The target was a type II toxin-antitoxin system toxin of the RelE/ParE family. The site considered here lay at its N-terminal end, where a short, leucine-rich helix led through a loop into a longer helix of mixed hydrophobic, polar and charged residues.

Target sequence: MLRELLRLPRPVVERIQQTVESLSLDPRPPGAKKLTAREGYRVRVGNYRILYLVEDKSKLVRIYRLGDRKDVYR

Starting antibody Fv: VH: QVQLVQSGAEVKKPGASVKVSCKGSGYEFKFYTMHWVRQAPGQRLEWIGEIKPHKGKTKYNQKFKGRVTLTVDISASTAYMELSSLRSEDTAVYYCARFFSLLYGALDIWGQGTLVTVSS VL: DVVMTQSPLSLPVTPGEPASISCRSSQSILPNDPDNVLNWYLQKPGQSPQLLIYGISIRFSGVPDRFSGSGSGTDFTLKISRVEAEDVGVYYCMQRNKKSATFGQGTKVEIK

Co-folded model of the target and the binder:
């Protein structure tokens, strides 16, 4: 969510960027969890969650949700 | 704190090659694509290409394909742009710029620029 | 390749007045397409370019709220609600897609 990203301190945004880039190298790192009630996976960055889809054949990772753990599953 | 520092100005003759360096500091170099952009005197900005440090994957402006090579040395946190078969039209300031990919992608940090002069 | 066309190319302004810069693309750019994006940069005299607006309308960190971006399709606008002396320089729109990036010609904003 753009609003969530715009509200975050710059160091947190840098960590999220690094996490997102790491998924392009390894889309299912040890901290990733496959979601049960919706498609895709989730990884954690502090109190934030990144929800994403993986297309293995094209090596594409598509981020569809970023948010605080309280809000991201709504 | 995040910065990109480029190598110094170069004077070259037509037909020579030039290699410009761009050292990043204050961030994790391997997690950001590096772009290269040039600006000839009085002209618009012109995109040259990009390189992803972790795999060395490149994309080039078709105008420069065959003459430009982008490389990185991750251990030195340094990107390089090499342009061969130089012409007088290649006289320009050459910039490196860090790509911030989150959501919409943008060039958020720019180097100071490197003047390359090609003259006979 | 996508062609980006800016107007005006020269924009003399009086401090405190609004300014508006147009950018037209040869191909449509959608607001929610991460593979086809529109950004704005400012190059102040003697300096490297700096990011102002990304994703058509999002101000970069530290950019004053007198700057705003808007548009859709092929037509995009950067507005400065009240121009200040520090706003002089050349403004560029830029389009990026999977293949390439293209800058507009630039709009030189100067105090008259």
């Amino acid at each position: 969510m753009l609003r969530e990203l715009l509200r975050l301190p710059r160091p947190v945004v840098e960590r999220i960027q690094q996490t997102v880039e790491s998924l392009s190298l390894d889309p299912r790192p040890p901290g990733a969890k496959k979601l049960t009630a919706r498609e895709g996976y989730r990884v954690r960055v502090g109190n934030y969650r990144i929800l994403y889809l993986v297309e293995d054949k094209s090596k594409l990772v598509r981020i569809y949700r970023l948010g605080d753990r309280k809000d991201v599953y709504r | 704190q995040v910065q990109l520092v480029q190598s110094g100005a170069e004077v070259k003759k037509p037909g020579a090659s030039v290699k410009v360096s761009c050292k990043g500091s204050g961030y994790e170099f391997k997690f950001y694509t590096m772009h290269w952009v040039r600006q000839a005197p009085g002209q618009r900005l012109e995109w040259i290409g990009e390189i992803k440090p972790h795999k060395g994957k490149t994309k080039y402006n078709q105008k420069f394909k065959g003459r430009v090579t982008l490389t990185v040395d991750i251990s030195a946190s340094t990107a390089y742009m090499e342009l061969s078969s130089l012409r007088s039209e290649d006289t320009a300031v050459y910039y490196c710029a860090r790509f911030f990919s989150l959501l919409y992608g943008a060039l958020d940090i720019w180097g100071q620029g490197t003047l390359v002069t090609v003259s006979s | 390749d996508v062609v980006m066309t800016q107007s005006p190319l020269s924009l003399p302004v009086t401090p405190g007045e609004p300014a508006s810069i147009s950018c037209r693309s040869s191909q449509s750019i959608l607001p929610n397409d991460p593979d086809n994006v529109l950004n704005w940069y400012l190059q102040k005299p003697g300096q490297s370019p700096q990011l102002l607006i990304y994703g058509i309308s999002i101000r970069f960190s530290g950019v004053p709220d007198r700057f705003s971006g808007s548009g859709s399709g092929t037509d995009f606008t950067l507005k400065i609600s009240r121009v200040e002396a520090e706003d002089v320089g050349v403004y560029y729109c830029m389009q990026r897609n999977k293949k390439s990036a293209t800058f507009g010609q630039g709009t030189k904003v100067e105090i008259k």

All structures and binding effects described here were computed, and none was measured. Residues are numbered sequentially along each chain, not by an antibody convention. Each step mutated the baseline, meaning the best design up to that point, and was compared with it.

## Step 1: Heavy-chain L102→M

All told, the heavy-chain L102→M variant was predicted to bind the target more weakly. The mutation replaced a branched hydrophobic side chain in CDR-H3 with a longer, more flexible one. Neither the starting antibody nor the variant could be placed reliably on the target, so contacts could not explain the difference. The starting design remained the baseline.

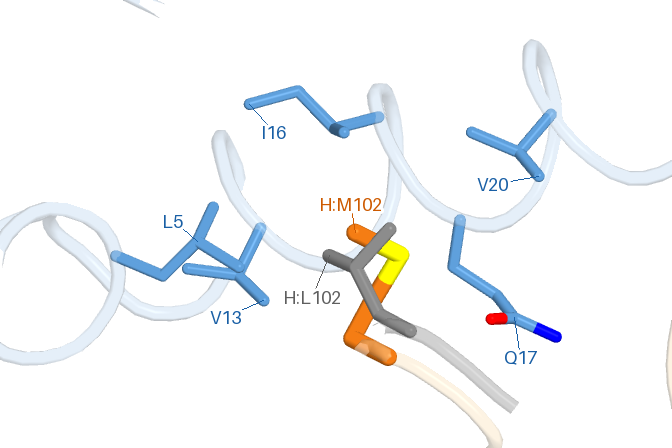
Heavy-chain L102→M near target L5, V13, I16, Q17 and V20, with the old side chain in gray, the new one in orange and target residues in blue. Each close-up shows one of several predicted models, with close polar atoms joined by dashes; a bond that most other predictions lack is treated as absent in the text.

## Step 2: Light-chain S61→W

Per the model, binding after light-chain S61→W moved upward relative to the baseline. The complex now had a credible pose, in which this CDR-L2 tryptophan lay against target L6, R10 and V13 and hydrogen-bonded to the backbone of L6. An indole probably suited this junction between helices because it can cover hydrophobic surface while donating a hydrogen bond from its ring NH. The mutation was carried forward.

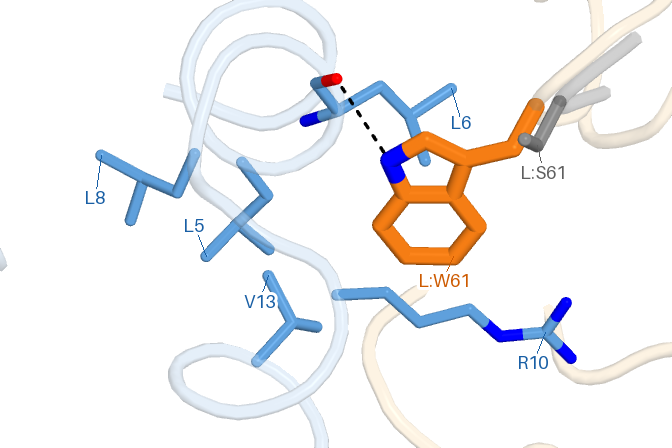
Light-chain S61→W with target L5, L6, L8, R10 and V13.

## Step 3: Heavy-chain S101→T

Heavy-chain S101→T, applied to this antibody, yielded a binder predicted to be about equivalent to the baseline. The CDR-H3 serine had hydrogen-bonded to target Q17 and E21. Threonine, which also carries a hydroxyl, kept the bond to E21 and reached Q17 through its own backbone. Light-chain W61 lost its bond to the backbone of target L6, with little apparent net cost. Serine stayed.

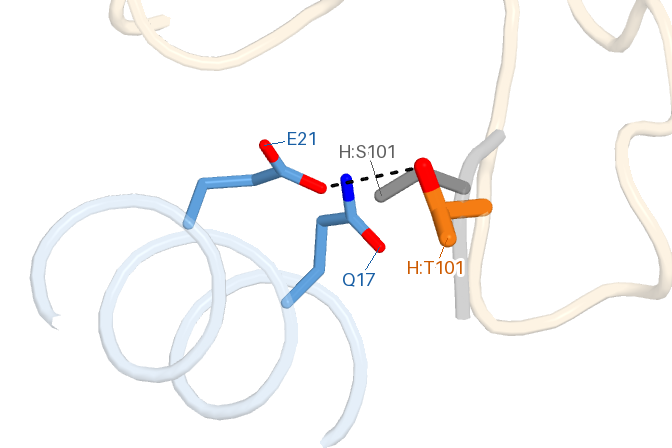
Heavy-chain S101→T beside target Q17 and E21.

## Step 4: Heavy-chain K52→R + light-chain F60→W

Here heavy-chain K52→R + light-chain F60→W was examined, and predicted binding was enhanced. In CDR-H2, lysine had made no lasting contact, whereas arginine formed a salt bridge with target E21 and a hydrogen bond to S24, plausibly thanks to its longer reach and broad guanidinium group. In CDR-L2, phenylalanine had rested on target R10, while tryptophan rested on L6, a contact that light-chain Y54 gave up. Neither mutation could be credited separately, and both joined the baseline.

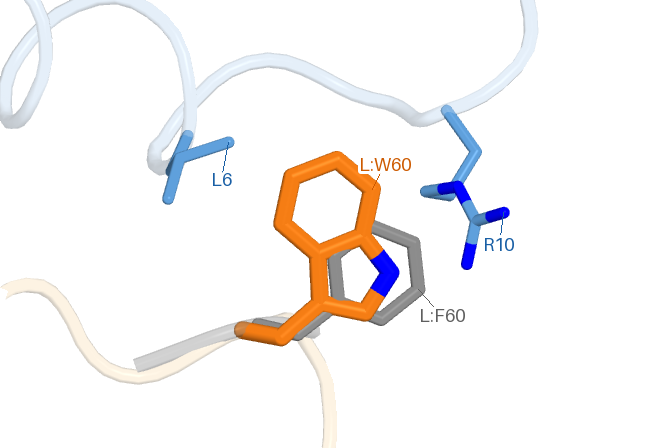
Light-chain F60→W with target L6 and R10.

## Step 5: Heavy-chain Y32→W

All told, the heavy-chain Y32→W variant bound more strongly in the model. The CDR-H1 tyrosine had hydrogen-bonded to target E14 and leaned on Q17 and Q18. Tryptophan spread over E14, Q17 and Q18 and hydrogen-bonded to Q18, suggesting that a broader ring fitted this polar stretch of helix better.

Elsewhere, heavy-chain E28 gained a backbone hydrogen bond to target Q18, light-chain W60 met target R10, and light-chain W61 bonded to the backbone of target L8. The mutation was kept.

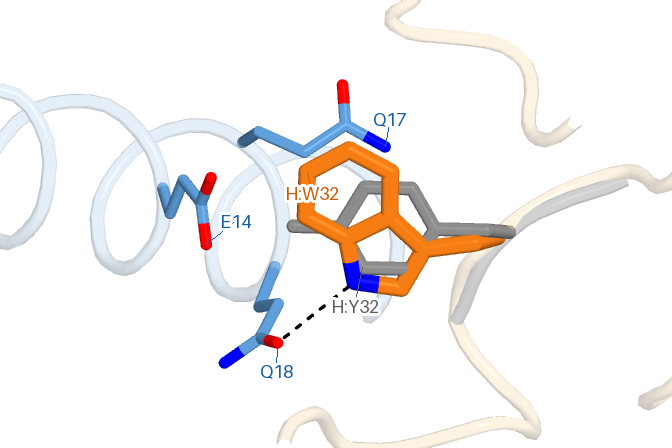
Heavy-chain Y32→W with target E14, Q17 and Q18.

## Step 6: Heavy-chain Y27→I + S101→R

Per the model, binding after heavy-chain Y27→I + S101→R moved downward. In CDR-H1, isoleucine lost the tyrosine's glancing contact with target Q18. In CDR-H3, arginine kept the backbone bond to target Q17 but exchanged serine's side-chain bond for a salt bridge with E21.

Meanwhile, heavy-chain E28 let go of target Q18, and heavy-chain F31 of target S22. A disturbed CDR-H1 may have outweighed the new salt bridge, although the two mutations were not tested apart. Both were discarded.

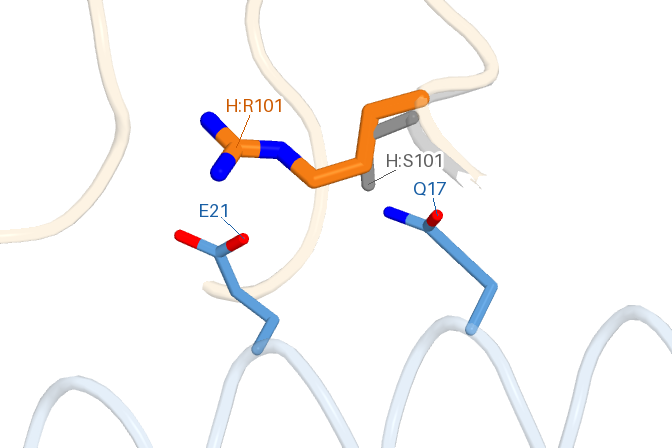
Heavy-chain S101→R beside target Q17 and E21.

## Step 7: Heavy-chain E28→D + light-chain I58→N + A101→V

Heavy-chain E28→D + light-chain I58→N + A101→V yielded a binder modelled as roughly equal to the baseline. The shorter CDR-H1 aspartate kept its backbone bond to target Q18 but no longer nestled against it. The CDR-L2 asparagine touched target L6 as isoleucine had, and neither alanine nor valine in CDR-L3 engaged the target steadily.

Within heavy-chain CDR-H3, gains at target E14 and Q17 may have offset losses at target V20 and L2. None of the mutations was kept.

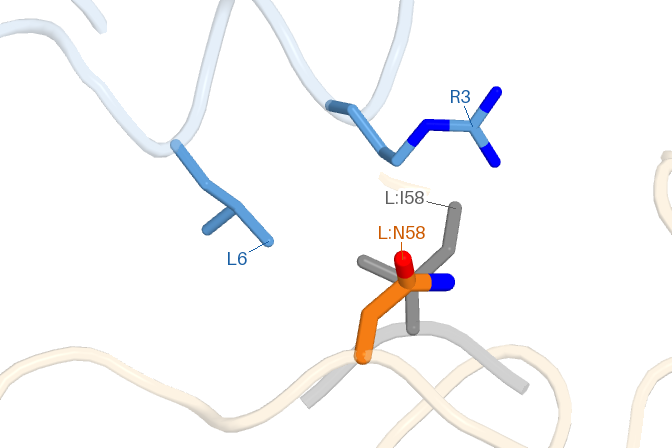
Light-chain I58→N with target R3 and L6.

## Step 8: Heavy-chain L102→K

Here heavy-chain L102→K was examined, and computed binding was diminished. The CDR-H3 leucine had sat among target L5, I16, Q17 and V20, a largely hydrophobic patch. Lysine found no stable contact, probably because burying its charge there would have been costly.

Heavy-chain F31 and S101 also lost their backbone bonds to target Q17, and heavy-chain R52 its bond to target S24. New contacts with target E14 and L2 did not compensate, and leucine stayed.

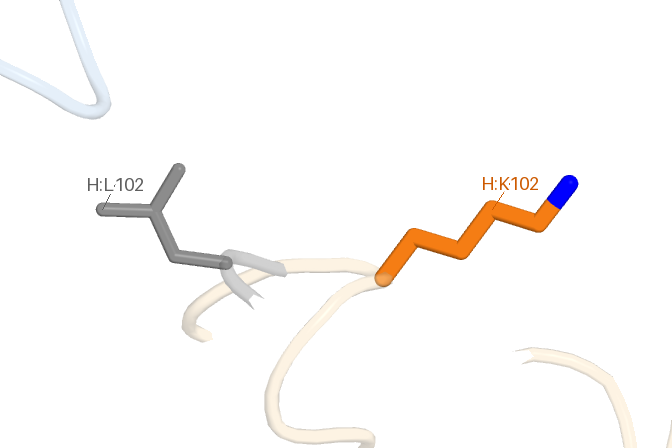
Heavy-chain L102→K, with the old binder laid onto the new pose and no target residue near enough to be drawn.

## Step 9: Heavy-chain R98→K

All told, the heavy-chain R98→K variant was predicted to bind far more weakly. This CDR-H3 arginine had formed a salt bridge with target E14, despite lying near the positive charge of target R10. With lysine, the antibody could no longer be placed with confidence. Since the charge was unchanged, the reach or hydrogen-bonding geometry of arginine probably mattered, a reminder that conservative mutations can be costly. Arginine stayed.

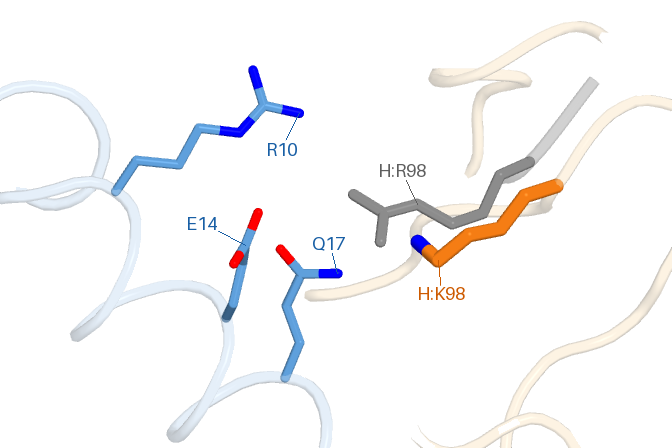
Heavy-chain R98→K with target R10, E14 and Q17.

## Step 10: Heavy-chain F100→V + L103→Y + light-chain I58→S

Per the model, binding after heavy-chain F100→V + L103→Y + light-chain I58→S moved sharply downward. In CDR-H3, valine met target Q17 where phenylalanine had met V13. The leucine had touched target L2, while the bulkier tyrosine reached L2, L6 and Q17 and bonded to the L2 backbone. In CDR-L2, serine gave up target L6 and only grazed R3.

The whole pose shifted. Heavy-chain W32 and S101 gained contacts with target E21, but heavy-chain R52 lost its salt bridge there, and CDR-H1 lost contacts with target E14 and Q17. Local gains thus came with wider disruption that could not be pinned on one mutation. All were discarded.

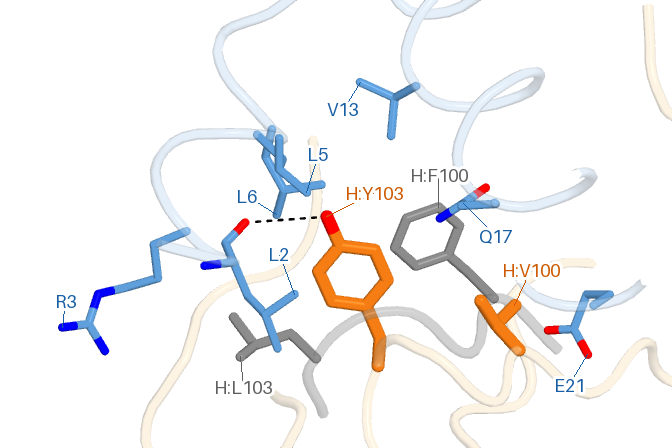
Heavy-chain L103→Y + F100→V among target residues including L2, L6, V13, Q17 and E21.

## Step 11: Light-chain Y54→V

Light-chain Y54→V, applied to the baseline, yielded a binder of about the same predicted strength. This framework tyrosine had merely brushed target L6, and valine settled against L2 instead. Heavy-chain L103 and Y104 and light-chain S57 gained contacts with target M1, L2 and R3, respectively, while CDR-L2 lost contacts with target L6, L8 and R10. The exchange appeared to balance out, and the baseline was unchanged.

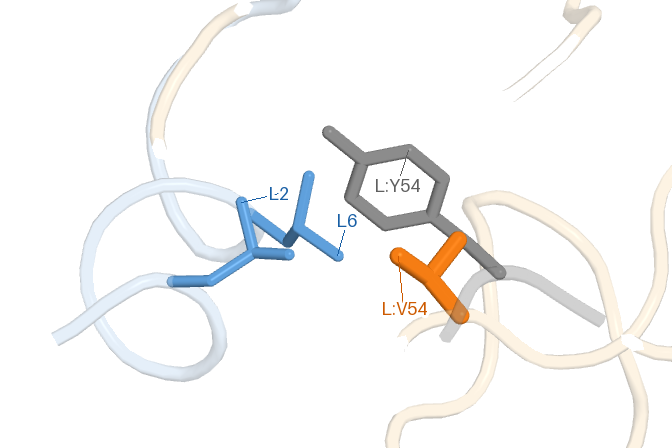
Light-chain Y54→V with target L2 and L6.

## Step 12: Heavy-chain F99→R + L102→I + light-chain Y54→V

Here heavy-chain F99→R + L102→I + light-chain Y54→V was examined, and modelled binding was enhanced. In CDR-H3, arginine only skimmed target Q17, as phenylalanine had. Isoleucine kept the leucine's contacts with target I16, Q17 and V20, gave up L5 and added a backbone bond to Q17. The framework valine again met target L2.

Heavy-chain L103 picked up target L5, and heavy-chain F100 extended over target E14 and Q17. In return, heavy-chain S101 lost its side-chain bond to target Q17, and light-chain W60 left target R10. Because the valine alone had made little difference, the gain probably involved the heavy-chain mutations, perhaps through a better-seated CDR-H3. All three were carried forward.

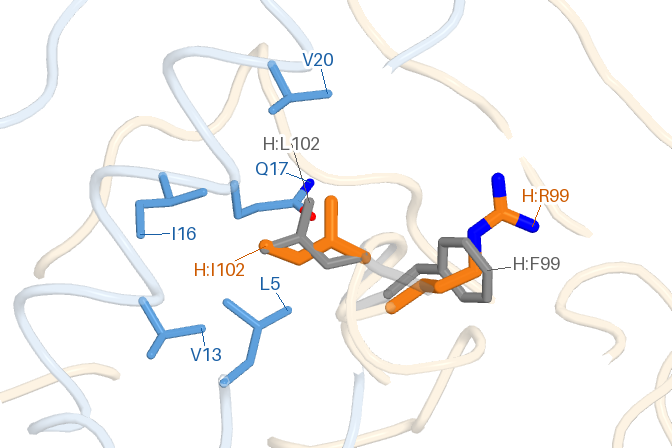
Heavy-chain L102→I + F99→R with target L5, V13, I16, Q17 and V20.

## Step 13: Heavy-chain D108→E + light-chain W61→S

All told, the heavy-chain D108→E + light-chain W61→S variant was expected to bind more weakly. The CDR-H3 glutamate preserved the aspartate's salt bridge with target R10 and its closeness to the like-charged E14. The CDR-L2 serine, however, scarcely reached target R10, losing the tryptophan's cover of L6, R10 and V13 and its bonds to the L6 and L8 backbone.

The missing ring seemed the likelier cause, though heavy-chain E28 also lost its bond to target Q18, and heavy-chain H54 its hold on target E21. Neither mutation was kept.

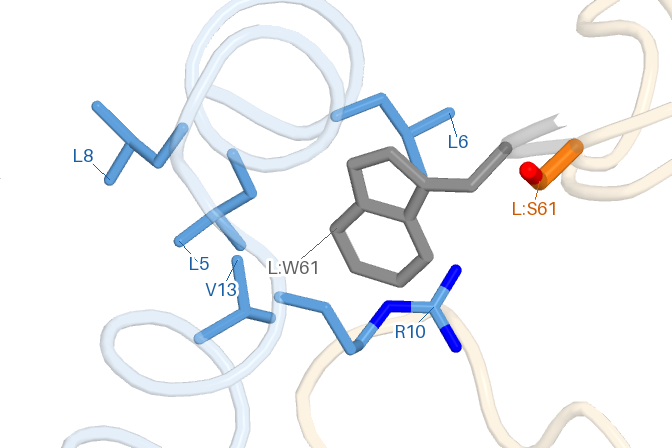
Light-chain W61→S with target L5, L6, L8, R10 and V13.

## Step 14: Heavy-chain Y104→M

Per the model, binding after heavy-chain Y104→M moved neither clearly up nor down. Methionine lay against target L2 just as the CDR-H3 tyrosine had, suggesting that this contact relied on hydrophobic surface more than on a ring or hydroxyl. Tyrosine stayed.

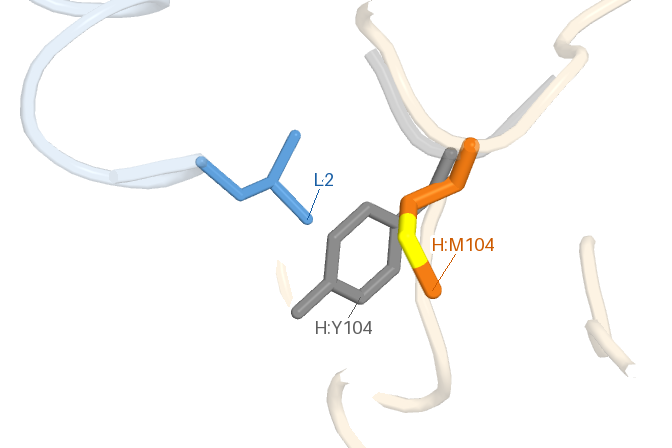
Heavy-chain Y104→M beside target L2.

## Step 15: Heavy-chain D108→E + light-chain W61→I

Heavy-chain D108→E + light-chain W61→I yielded a binder predicted to be much looser. The CDR-H3 glutamate again paired with target R10. The CDR-L2 isoleucine touched only target L6, and its side chain could not replace the indole's hydrogen bonds, so hydrophobicity alone seemed insufficient. Heavy-chain E28 and H54 lost the same contacts as in step 13. The contacts did not explain why this drop was larger, and both mutations were discarded.

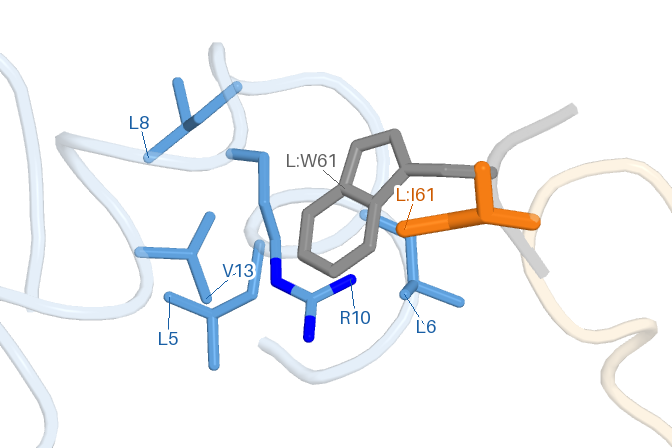
Light-chain W61→I with target L5, L6, L8, R10 and V13.

## Step 16: Light-chain G55→Q

Here light-chain G55→Q was examined, and predicted binding was essentially unaffected. Glycine and glutamine alike made only marginal contact with target L2, so this CDR-L2 position apparently had room for a side chain but little use for this one. Heavy-chain F31 gained a contact with target L25 without evident benefit. Glycine stayed.

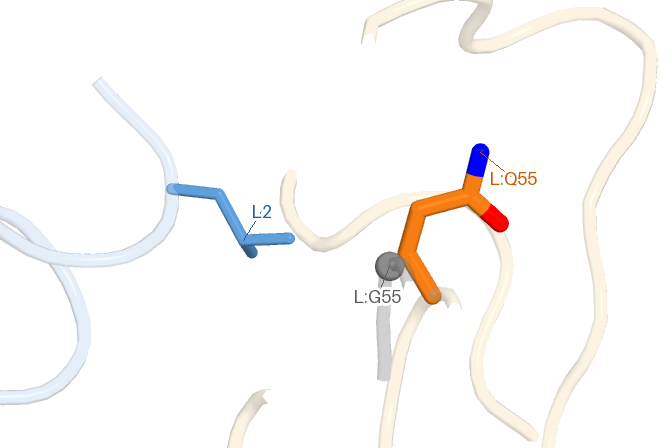
Light-chain G55→Q beside target L2.

## Step 17: Heavy-chain S101→D

All told, the heavy-chain S101→D variant bound much like the baseline in the model. Aspartate retained the CDR-H3 backbone bond to target Q17 and added a side-chain hydrogen bond and closer packing there. It also brought a negative charge near target E21, which may have cancelled those gains. Serine stayed.

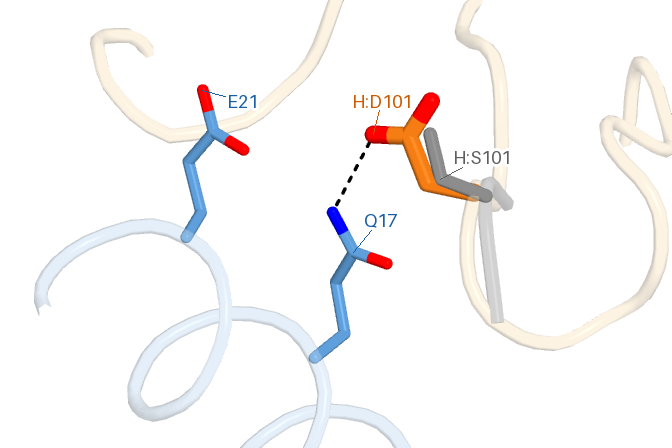
Heavy-chain S101→D beside target Q17 and E21.

## Step 18: Heavy-chain E28→D + F100→W + D108→E

Per the model, binding after heavy-chain E28→D + F100→W + D108→E moved downward. In CDR-H3, tryptophan covered target V13, E14 and Q17 as phenylalanine had, and glutamate kept the salt bridge with target R10. The CDR-H1 aspartate, unlike in step 7, nearly lost touch with target Q18.

Heavy-chain H54 and light-chain W61 lost hydrogen bonds to target E21 and L8, respectively, perhaps outweighing new contacts with target L25 and Q17. No single mutation could be blamed, and none was kept.

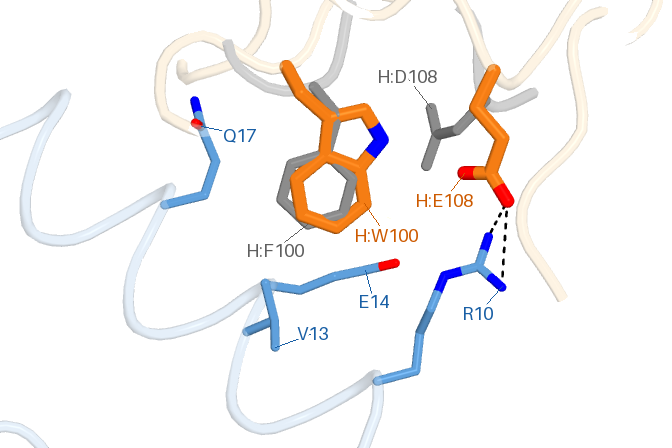
Heavy-chain F100→W + D108→E with target R10, V13, E14 and Q17.

## The resulting design

The best design was the baseline set in step 12, carrying heavy-chain Y32→W + K52→R + F99→R + L102→I and light-chain Y54→V + F60→W + S61→W. It was predicted to bind far better than the starting antibody, with moderate confidence in the modelled interface.

Final sequence: VH: QVQLVQSGAEVKKPGASVKVSCKGSGYEFKFWTMHWVRQAPGQRLEWIGEIRPHKGKTKYNQKFKGRVTLTVDISASTAYMELSSLRSEDTAVYYCARRFSILYGALDIWGQGTLVTVSS VL: DVVMTQSPLSLPVTPGEPASISCRSSQSILPNDPDNVLNWYLQKPGQSPQLLIVGISIRWWGVPDRFSGSGSGTDFTLKISRVEAEDVGVYYCMQRNKKSATFGQGTKVEIK

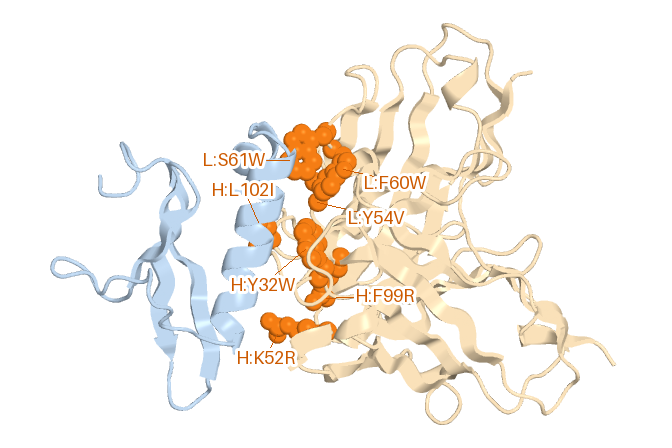
The whole final complex, with the target in pale blue, the binder in pale orange and side chains that differ from the start as orange spheres.

## What this target wanted from a binder

At the junction of the target's helices, the predictions favored tryptophan at light-chain 61, covering target L6, R10 and V13 while bonding to the backbone. Hydrophobic side chains at light-chain 54, 58 and 60 and heavy-chain 103 and 104 covered target L2, L5 and L6, with some latitude in their identity.

Along the longer helix, the predictions favored tryptophan at heavy-chain 32 over target E14, Q17 and Q18, and a branched hydrophobic residue at heavy-chain 102 against target I16 and V20. Heavy-chain F31 and F100 added aromatic surface, while heavy-chain E28 and H54 added hydrogen bonds. Heavy-chain R98, R52 and D108 matched the charges of target E14, E21 and R10, respectively, and heavy-chain 101 accepted several small polar residues.

The predictions argued against lysine at heavy-chain 98 or 102. Less directly, because the mutations came in combinations, they also disfavored shrinking light-chain W61, lengthening heavy-chain D108, and redistributing bulk in CDR-H3 at the expense of the overall pose.